# Tuning a minibinder against a Pedobacter ester cyclase

The target is an ester cyclase from Pedobacter, possibly a single domain of it. Its binding site combines two loops with one face of a helix.

Target sequence: MIKVLTKKNNMDNQVEKNKAICKVFFDELFNQKNIDAIDKFVDSSVTIQNPFPGQRSGADGYRDISQIYNLAFPDLKISFNNIIGDGDKVTCHFTLEGTHKDVFMNVPATGIKVKYDLVYILKFSNEKITGHWSLEDSLSVLQQIGAVSI

Starting 73-residue minibinder: MTEEERKRRERRRKARRLIREFRQLLRETDDPFIRKSARYLLKSVKKHPDREAKLNVLDFELAWLKAIHRAQQ

Backbone model:
Amino acid sequence: MIKVLTKKNNMDNQVEKNKAICKVFFDELFNQKNIDAIDKFVDSSVTIQNPFPGQRSGADGYRDISQIYNLAFPDLKISFNNIIGDGDKVTCHFTLEGTHKDVFMNVPATGIKVKYDLVYILKFSNEKITGHWSLEDSLSVLQQIGAVSI
Amino acid sequence: MTEEERKRRERRRKARRLIREFRQLLRETDDPFIRKSARYLLKSVKKHPDREAKLNVLDFELAWLKAIHRAQQ
């Protein structure tokens, strides 16, 4: 058995573990609204590459996101469309559903049910999230709640 | 001072700062979107000055409004 083949198998096994961690973590954080999951799965010095204005750095930035969504959409539910892993990165494609019950992106509560997609790219080290990049379909959600007319 | 008392003082301090900053935004801009949002958010701070999670979110919305305002300058 050559050392190169053993290292590749360990890397593939690690990718599958990291994908499983994403499923557990984001279900706990968003569907179960368990912010304590952040301490279990996110490195305290995680890099958030494209933060919202005013989002704190590190793990506190993850708490900020949870508070934003839980306030705006108290019935929030996510479902996973795709989870794709390669190397130390996992890409999660979710659909978010909820009822707009409080401010979101400077838009006051509308009572409108929304459904829109978002993508996270997570970097892993030692089975913890150390990097986060995200993109939300912001135009879709803003159109649904009536803030944008196209 | 108890932990509860300390957290309450922190929330009051944050609420006063948010009120001050939303009022300042209203003085600095004629943009109808920024003004409408700032008025709503200011009213929300005044209505719920001791709700920590709400104050944290309103602080984010302030930062977002400031970024929008800055981009228009």

On the target, one loop spans F52 to R56, the other spans D102 to A109, and the helix presents D64, Q67, I68 and L71. The binder meets them with its second and third helices.

All structures and binding outcomes here come from computation rather than measurement. Each mutant is built on and compared with the template, the best design so far.

## 1. F60M

Is the F60M mutant going to bind the target worse?

Result: No, it is predicted to bind far better, and it becomes the template. On binder helix 3, methionine keeps phenylalanine's contacts with target G54, Q55 and I68 and also reaches D64. A flexible chain probably fits between loop and helix better than a rigid ring.

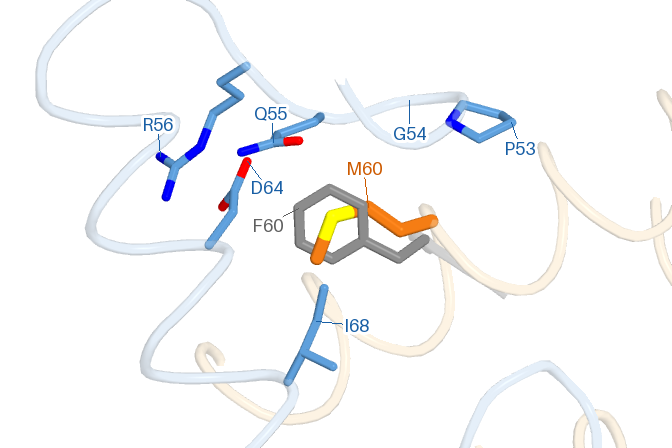
F60M beside target G54, Q55, D64 and I68, with the old side chain gray, the new one orange and target residues blue. These views use one predicted model apiece and draw its polar contacts as dashes; the text counts only contacts that most of the models share.

## 2. L41K+L65K

Is L41K+L65K worth making in the binder?

Result: Probably not; binding is predicted to fall sharply, so the template stays. The leucines rest against target V103 and N106, respectively, whereas the mutant has no reliable bound arrangement. Burying charge there is a plausible cost, though either change could be responsible.

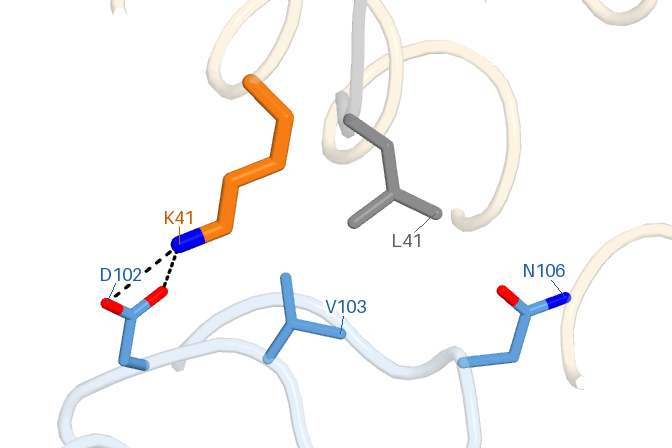
L41K near target D102, V103 and N106.

## 3. S37G+W64Q

Could S37G+W64Q cost the binder some of its grip?

Result: Yes, the predicted grip loosens greatly, and neither change is kept. Binder S37 hydrogen-bonds to the target's N106 backbone, while W64 covers target F52, P53 and M105. The mutant cannot be placed with confidence, perhaps because it gives up both a hydroxyl and a broad nonpolar surface.

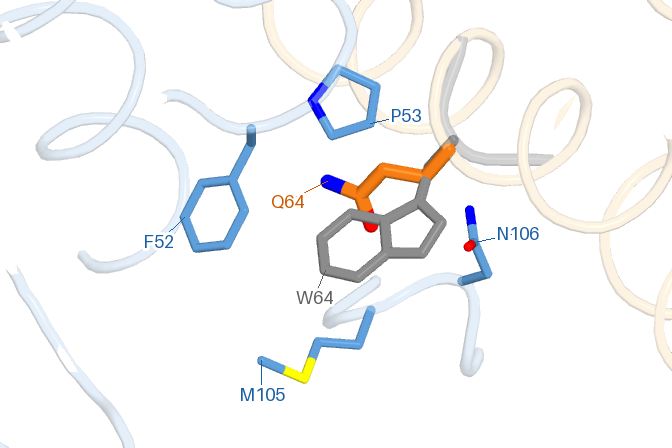
W64Q with target F52, P53 and M105.

## 4. L41W+E61M

Will L41W+E61M bind the target worse?

Result: Yes, far worse in the prediction, so the template stands. Binder L41 touches target V103, and E61 hydrogen-bonds to target N106. No convincing complex emerges for the mutant. Methionine cannot replace glutamate's polar bonds and tryptophan may crowd the loop, but their effects are not separated.

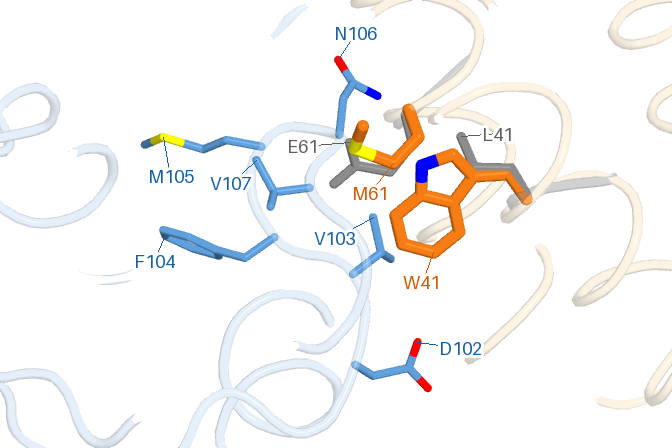
L41W+E61M laid onto the template's pose, beside target D102 to V107.

## 5. A53I+M60F

What about A53I+M60F: is it worth it?

Result: Probably not; weaker binding is expected, and both changes are dropped. Binder position 53 touches target Q67 either way. Restoring phenylalanine trades target G54 and D64 for F52, and binder Y40 loses its hydrogen bond to target D102. Mutant 1 suggests that the returning ring contributes to the decline.

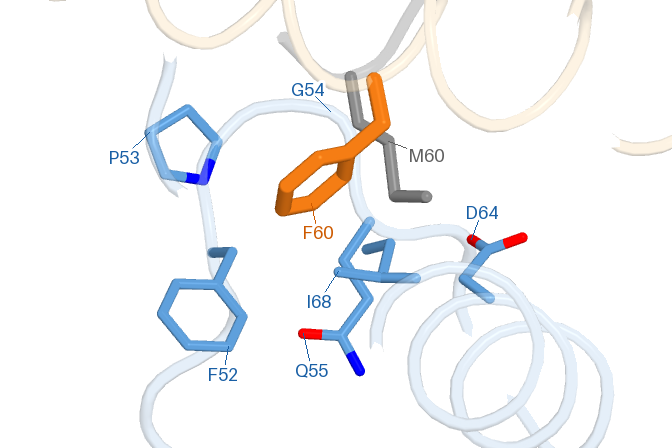
M60F among target F52, G54, Q55, D64 and I68.

## 6. K47E+W64M

Might K47E+W64M loosen the binder's hold?

Result: No, the modelled hold tightens, and both changes join the template. Binder M64 retains tryptophan's contacts with target F52 and P53 but leaves M105, whose backbone gains a hydrogen bond from binder E61. Binder position 47 makes no lasting contact before or after. The smaller methionine may let the loop settle, though a charge effect from K47E remains possible.

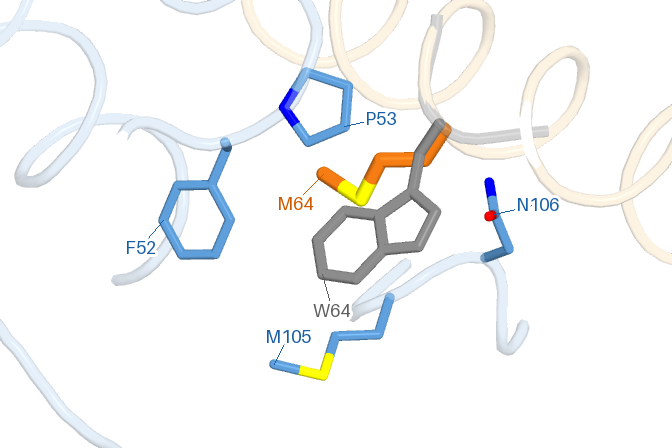
W64M beside target F52, P53 and M105.

## 7. K54R+A67E

Is K54R+A67E going to weaken binding?

Result: No, it is predicted to bind better and becomes the template. Binder R54 preserves lysine's salt bridge to target D102 while leaving L71. E67 reaches target P53, where alanine has no steady contact. Elsewhere, binder K36 meets target P108, and the binder's L65 backbone bonds to target N106. Either change may supply the gain.

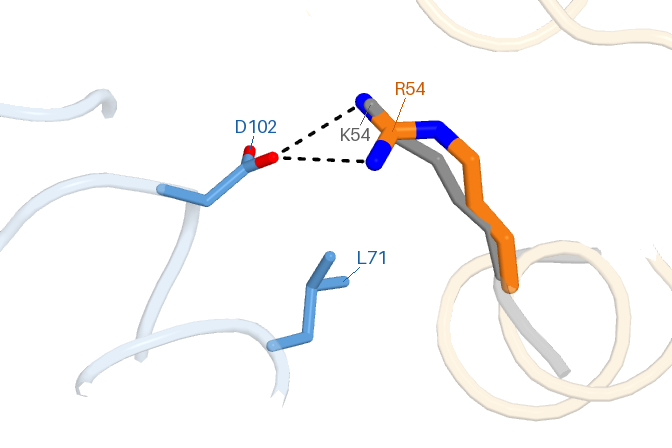
K54R with target L71 and D102.

## 8. M60Y

Would M60Y be worthwhile?

Result: Probably not; a large loss of binding is predicted, so methionine stays. Tyrosine keeps the same packing partners and adds hydrogen bonds to target D64 and the R56 backbone. However, binder K36, E61 and L65 lose interactions with the other target loop. Accommodating the ring may shift the binder at a cost that the new bonds cannot repay.

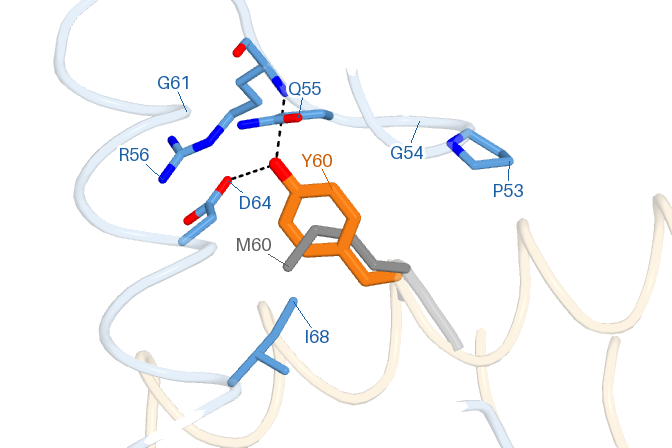
M60Y among target G54, Q55, R56, D64 and I68.

## 9. M60Q+E67K

Could M60Q+E67K cost the binder some grip?

Result: Yes, the computed grip is much looser, and the template is unchanged. Binder M60 lies against target I68 and its neighbors, and E67 against target P53; the mutant's placement is uncertain. Glutamine may be too polar for methionine's spot, although the charge reversal could also matter.

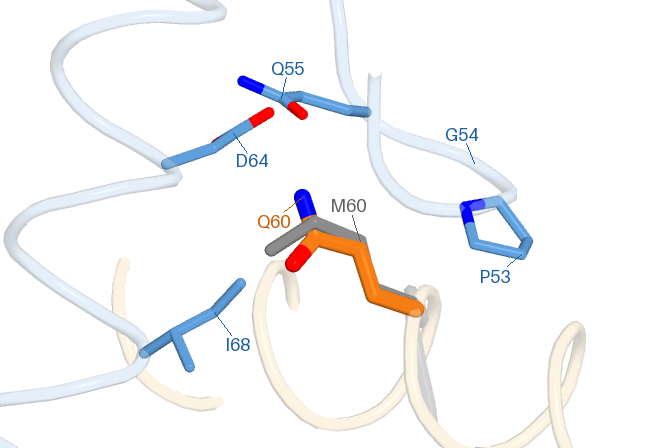
M60Q laid onto the template's pose, near target G54, Q55, D64 and I68.

## 10. F33Y+R54M

Does F33Y+R54M bind the target worse?

Result: Yes, it is expected to bind far worse and is set aside. Binder position 33 exchanges packing on target N106 and V107 for a hydrogen bond to the M105 backbone. Binder M54 touches target L71 but forfeits the salt bridge to D102. Both exchanges may be poor ones.

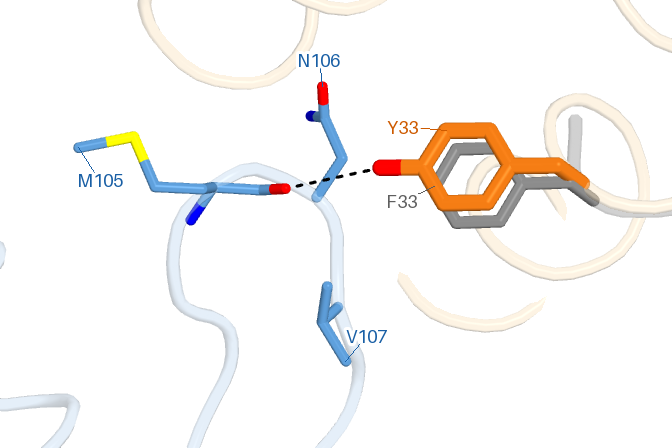
F33Y beside target M105, N106 and V107.

## 11. Y40H+L41F

Is there anything to gain from Y40H+L41F?

Result: Probably not; predicted binding drops steeply, and neither change carries forward. Histidine still touches target P108 but loses tyrosine's hold on V103 and hydrogen bond to D102, plausibly because it is shorter. Binder F41 adds target N106 to leucine's V103 contact, though its bulk may disturb neighbors.

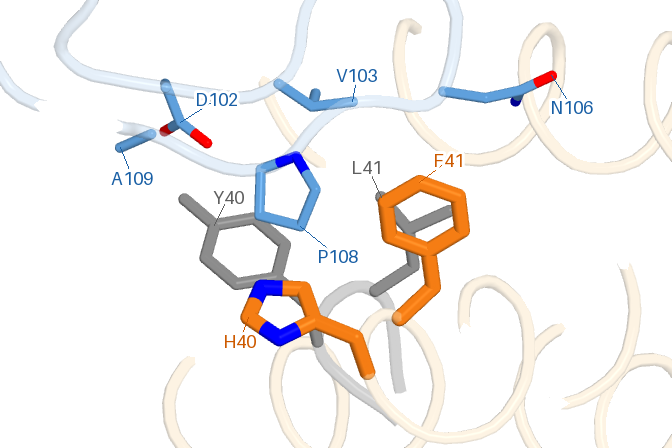
Y40H+L41F with target D102, V103, N106 and P108.

## 12. S37N

Could S37N weaken the binder's grip?

Result: Yes, the modelled grip loosens a great deal, so serine stays. Asparagine still touches target N106 but loses serine's hydrogen bond to its backbone. Binder F33 and K36 also slip off target N106 and P108, respectively. This close approach seems to suit a small hydroxyl group.

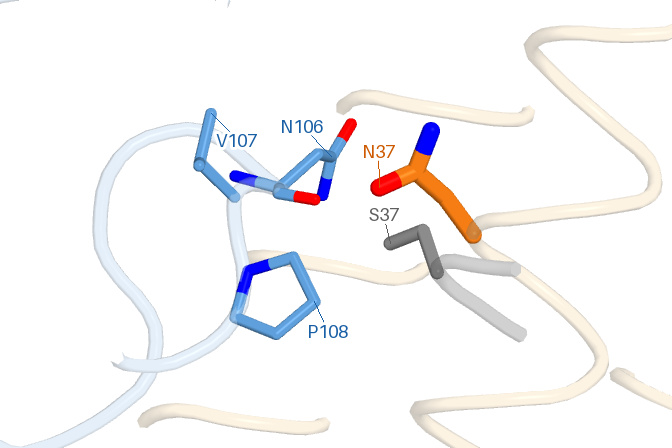
S37N next to target N106, V107 and P108.

## 13. R54P+D59N

Is R54P+D59N going to bind less well?

Result: Yes, it is predicted to bind worse, and the template holds. Proline loses arginine's salt bridge to target D102 and may also strain binder helix 3. Binder N59 only grazes target G54, while the original aspartate has no consistent partner.

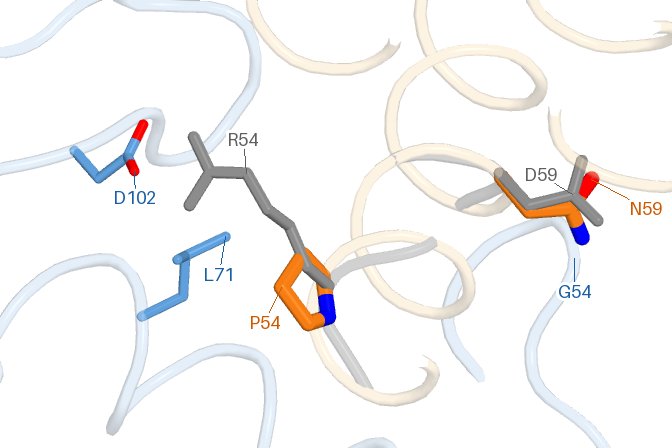
R54P+D59N with target G54, L71 and D102.

## 14. M60V+I68Y

Is M60V+I68Y worth a try?

Result: Probably not; computed binding falls a long way, and the pair is dropped. Valine touches target I65 and I68 but loses methionine's contacts with G54, Q55 and D64, probably for lack of reach. The binder's own I68 just brushes target N106, and tyrosine there finds no steady partner.

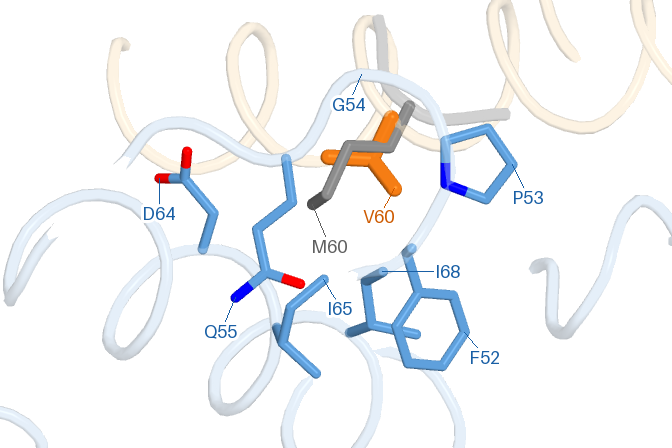
M60V among target G54, Q55, D64, I65 and I68.

## 15. F33R

Might F33R cost some of the binder's hold?

Result: Yes, the predicted hold loosens, so phenylalanine remains. Its ring lies against target N106 and V107, whereas arginine makes no stable contact. Binder K36, S37 and L65 lose interactions with that loop too, suggesting that the ring helps seat it.

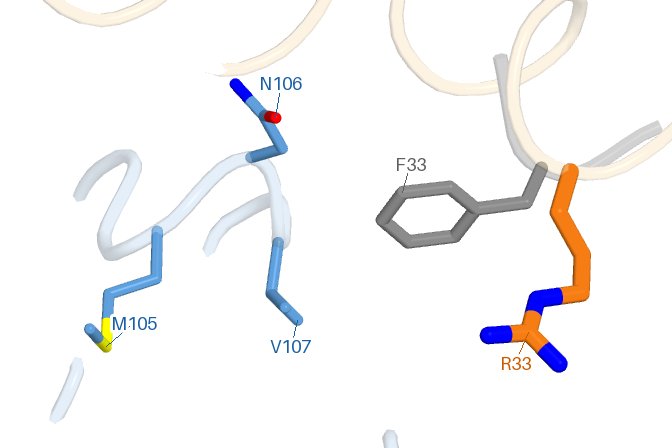
F33R near target M105, N106 and V107.

## 16. L65Q

Will the L65Q mutant bind worse?

Result: Yes, far worse by prediction, and leucine is retained. Binder L65 packs against target N106 and bonds to it through the backbone; with glutamine, no dependable complex is found. As with the lysine in mutant 2, a polar side chain may fail to shelter the hydrogen bonds around N106.

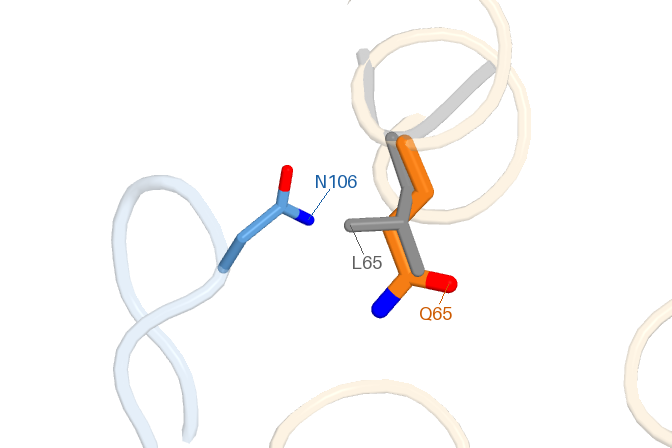
L65Q beside target N106.

## What does this target want from a binder?

The best design is mutant 7, carrying K47E+K54R+F60M+W64M+A67E. It is predicted to bind far better than the start, with a confidently modelled interface.

Final sequence: MTEEERKRRERRRKARRLIREFRQLLRETDDPFIRKSARYLLKSVKEHPDREARLNVLDMELAMLKEIHRAQQ

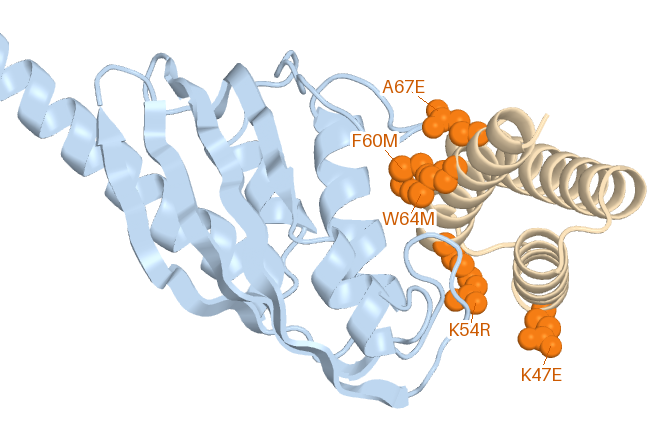
The final complex, with the target pale blue, the binder pale orange and side chains that differ from the start as orange spheres.

Between the target's F52 loop and its helix, the predictions favor a long, flexible, nonpolar side chain at binder position 60. Methionine clearly beats both rings tested, and pairs containing valine or glutamine fare badly. Nearby, binder V57, never varied, rests on the target helix.

Around target N106, they favor hydrogen bonds framed by nonpolar packing: on the binder, a small S37, an aromatic F33 and an aliphatic L65, each supported by a single change. Binder Y40, L41 and E61 also appear worth keeping, as do a positive residue at 54 facing target D102, and M64 and E67 against target P53, though that evidence comes from paired changes.

The predictions argue against rings at binder position 60, a larger amide at 37, and charged or polar replacements at 33 and 65. An added hydrogen bond is no bargain if existing contacts along the target's N106 loop give way.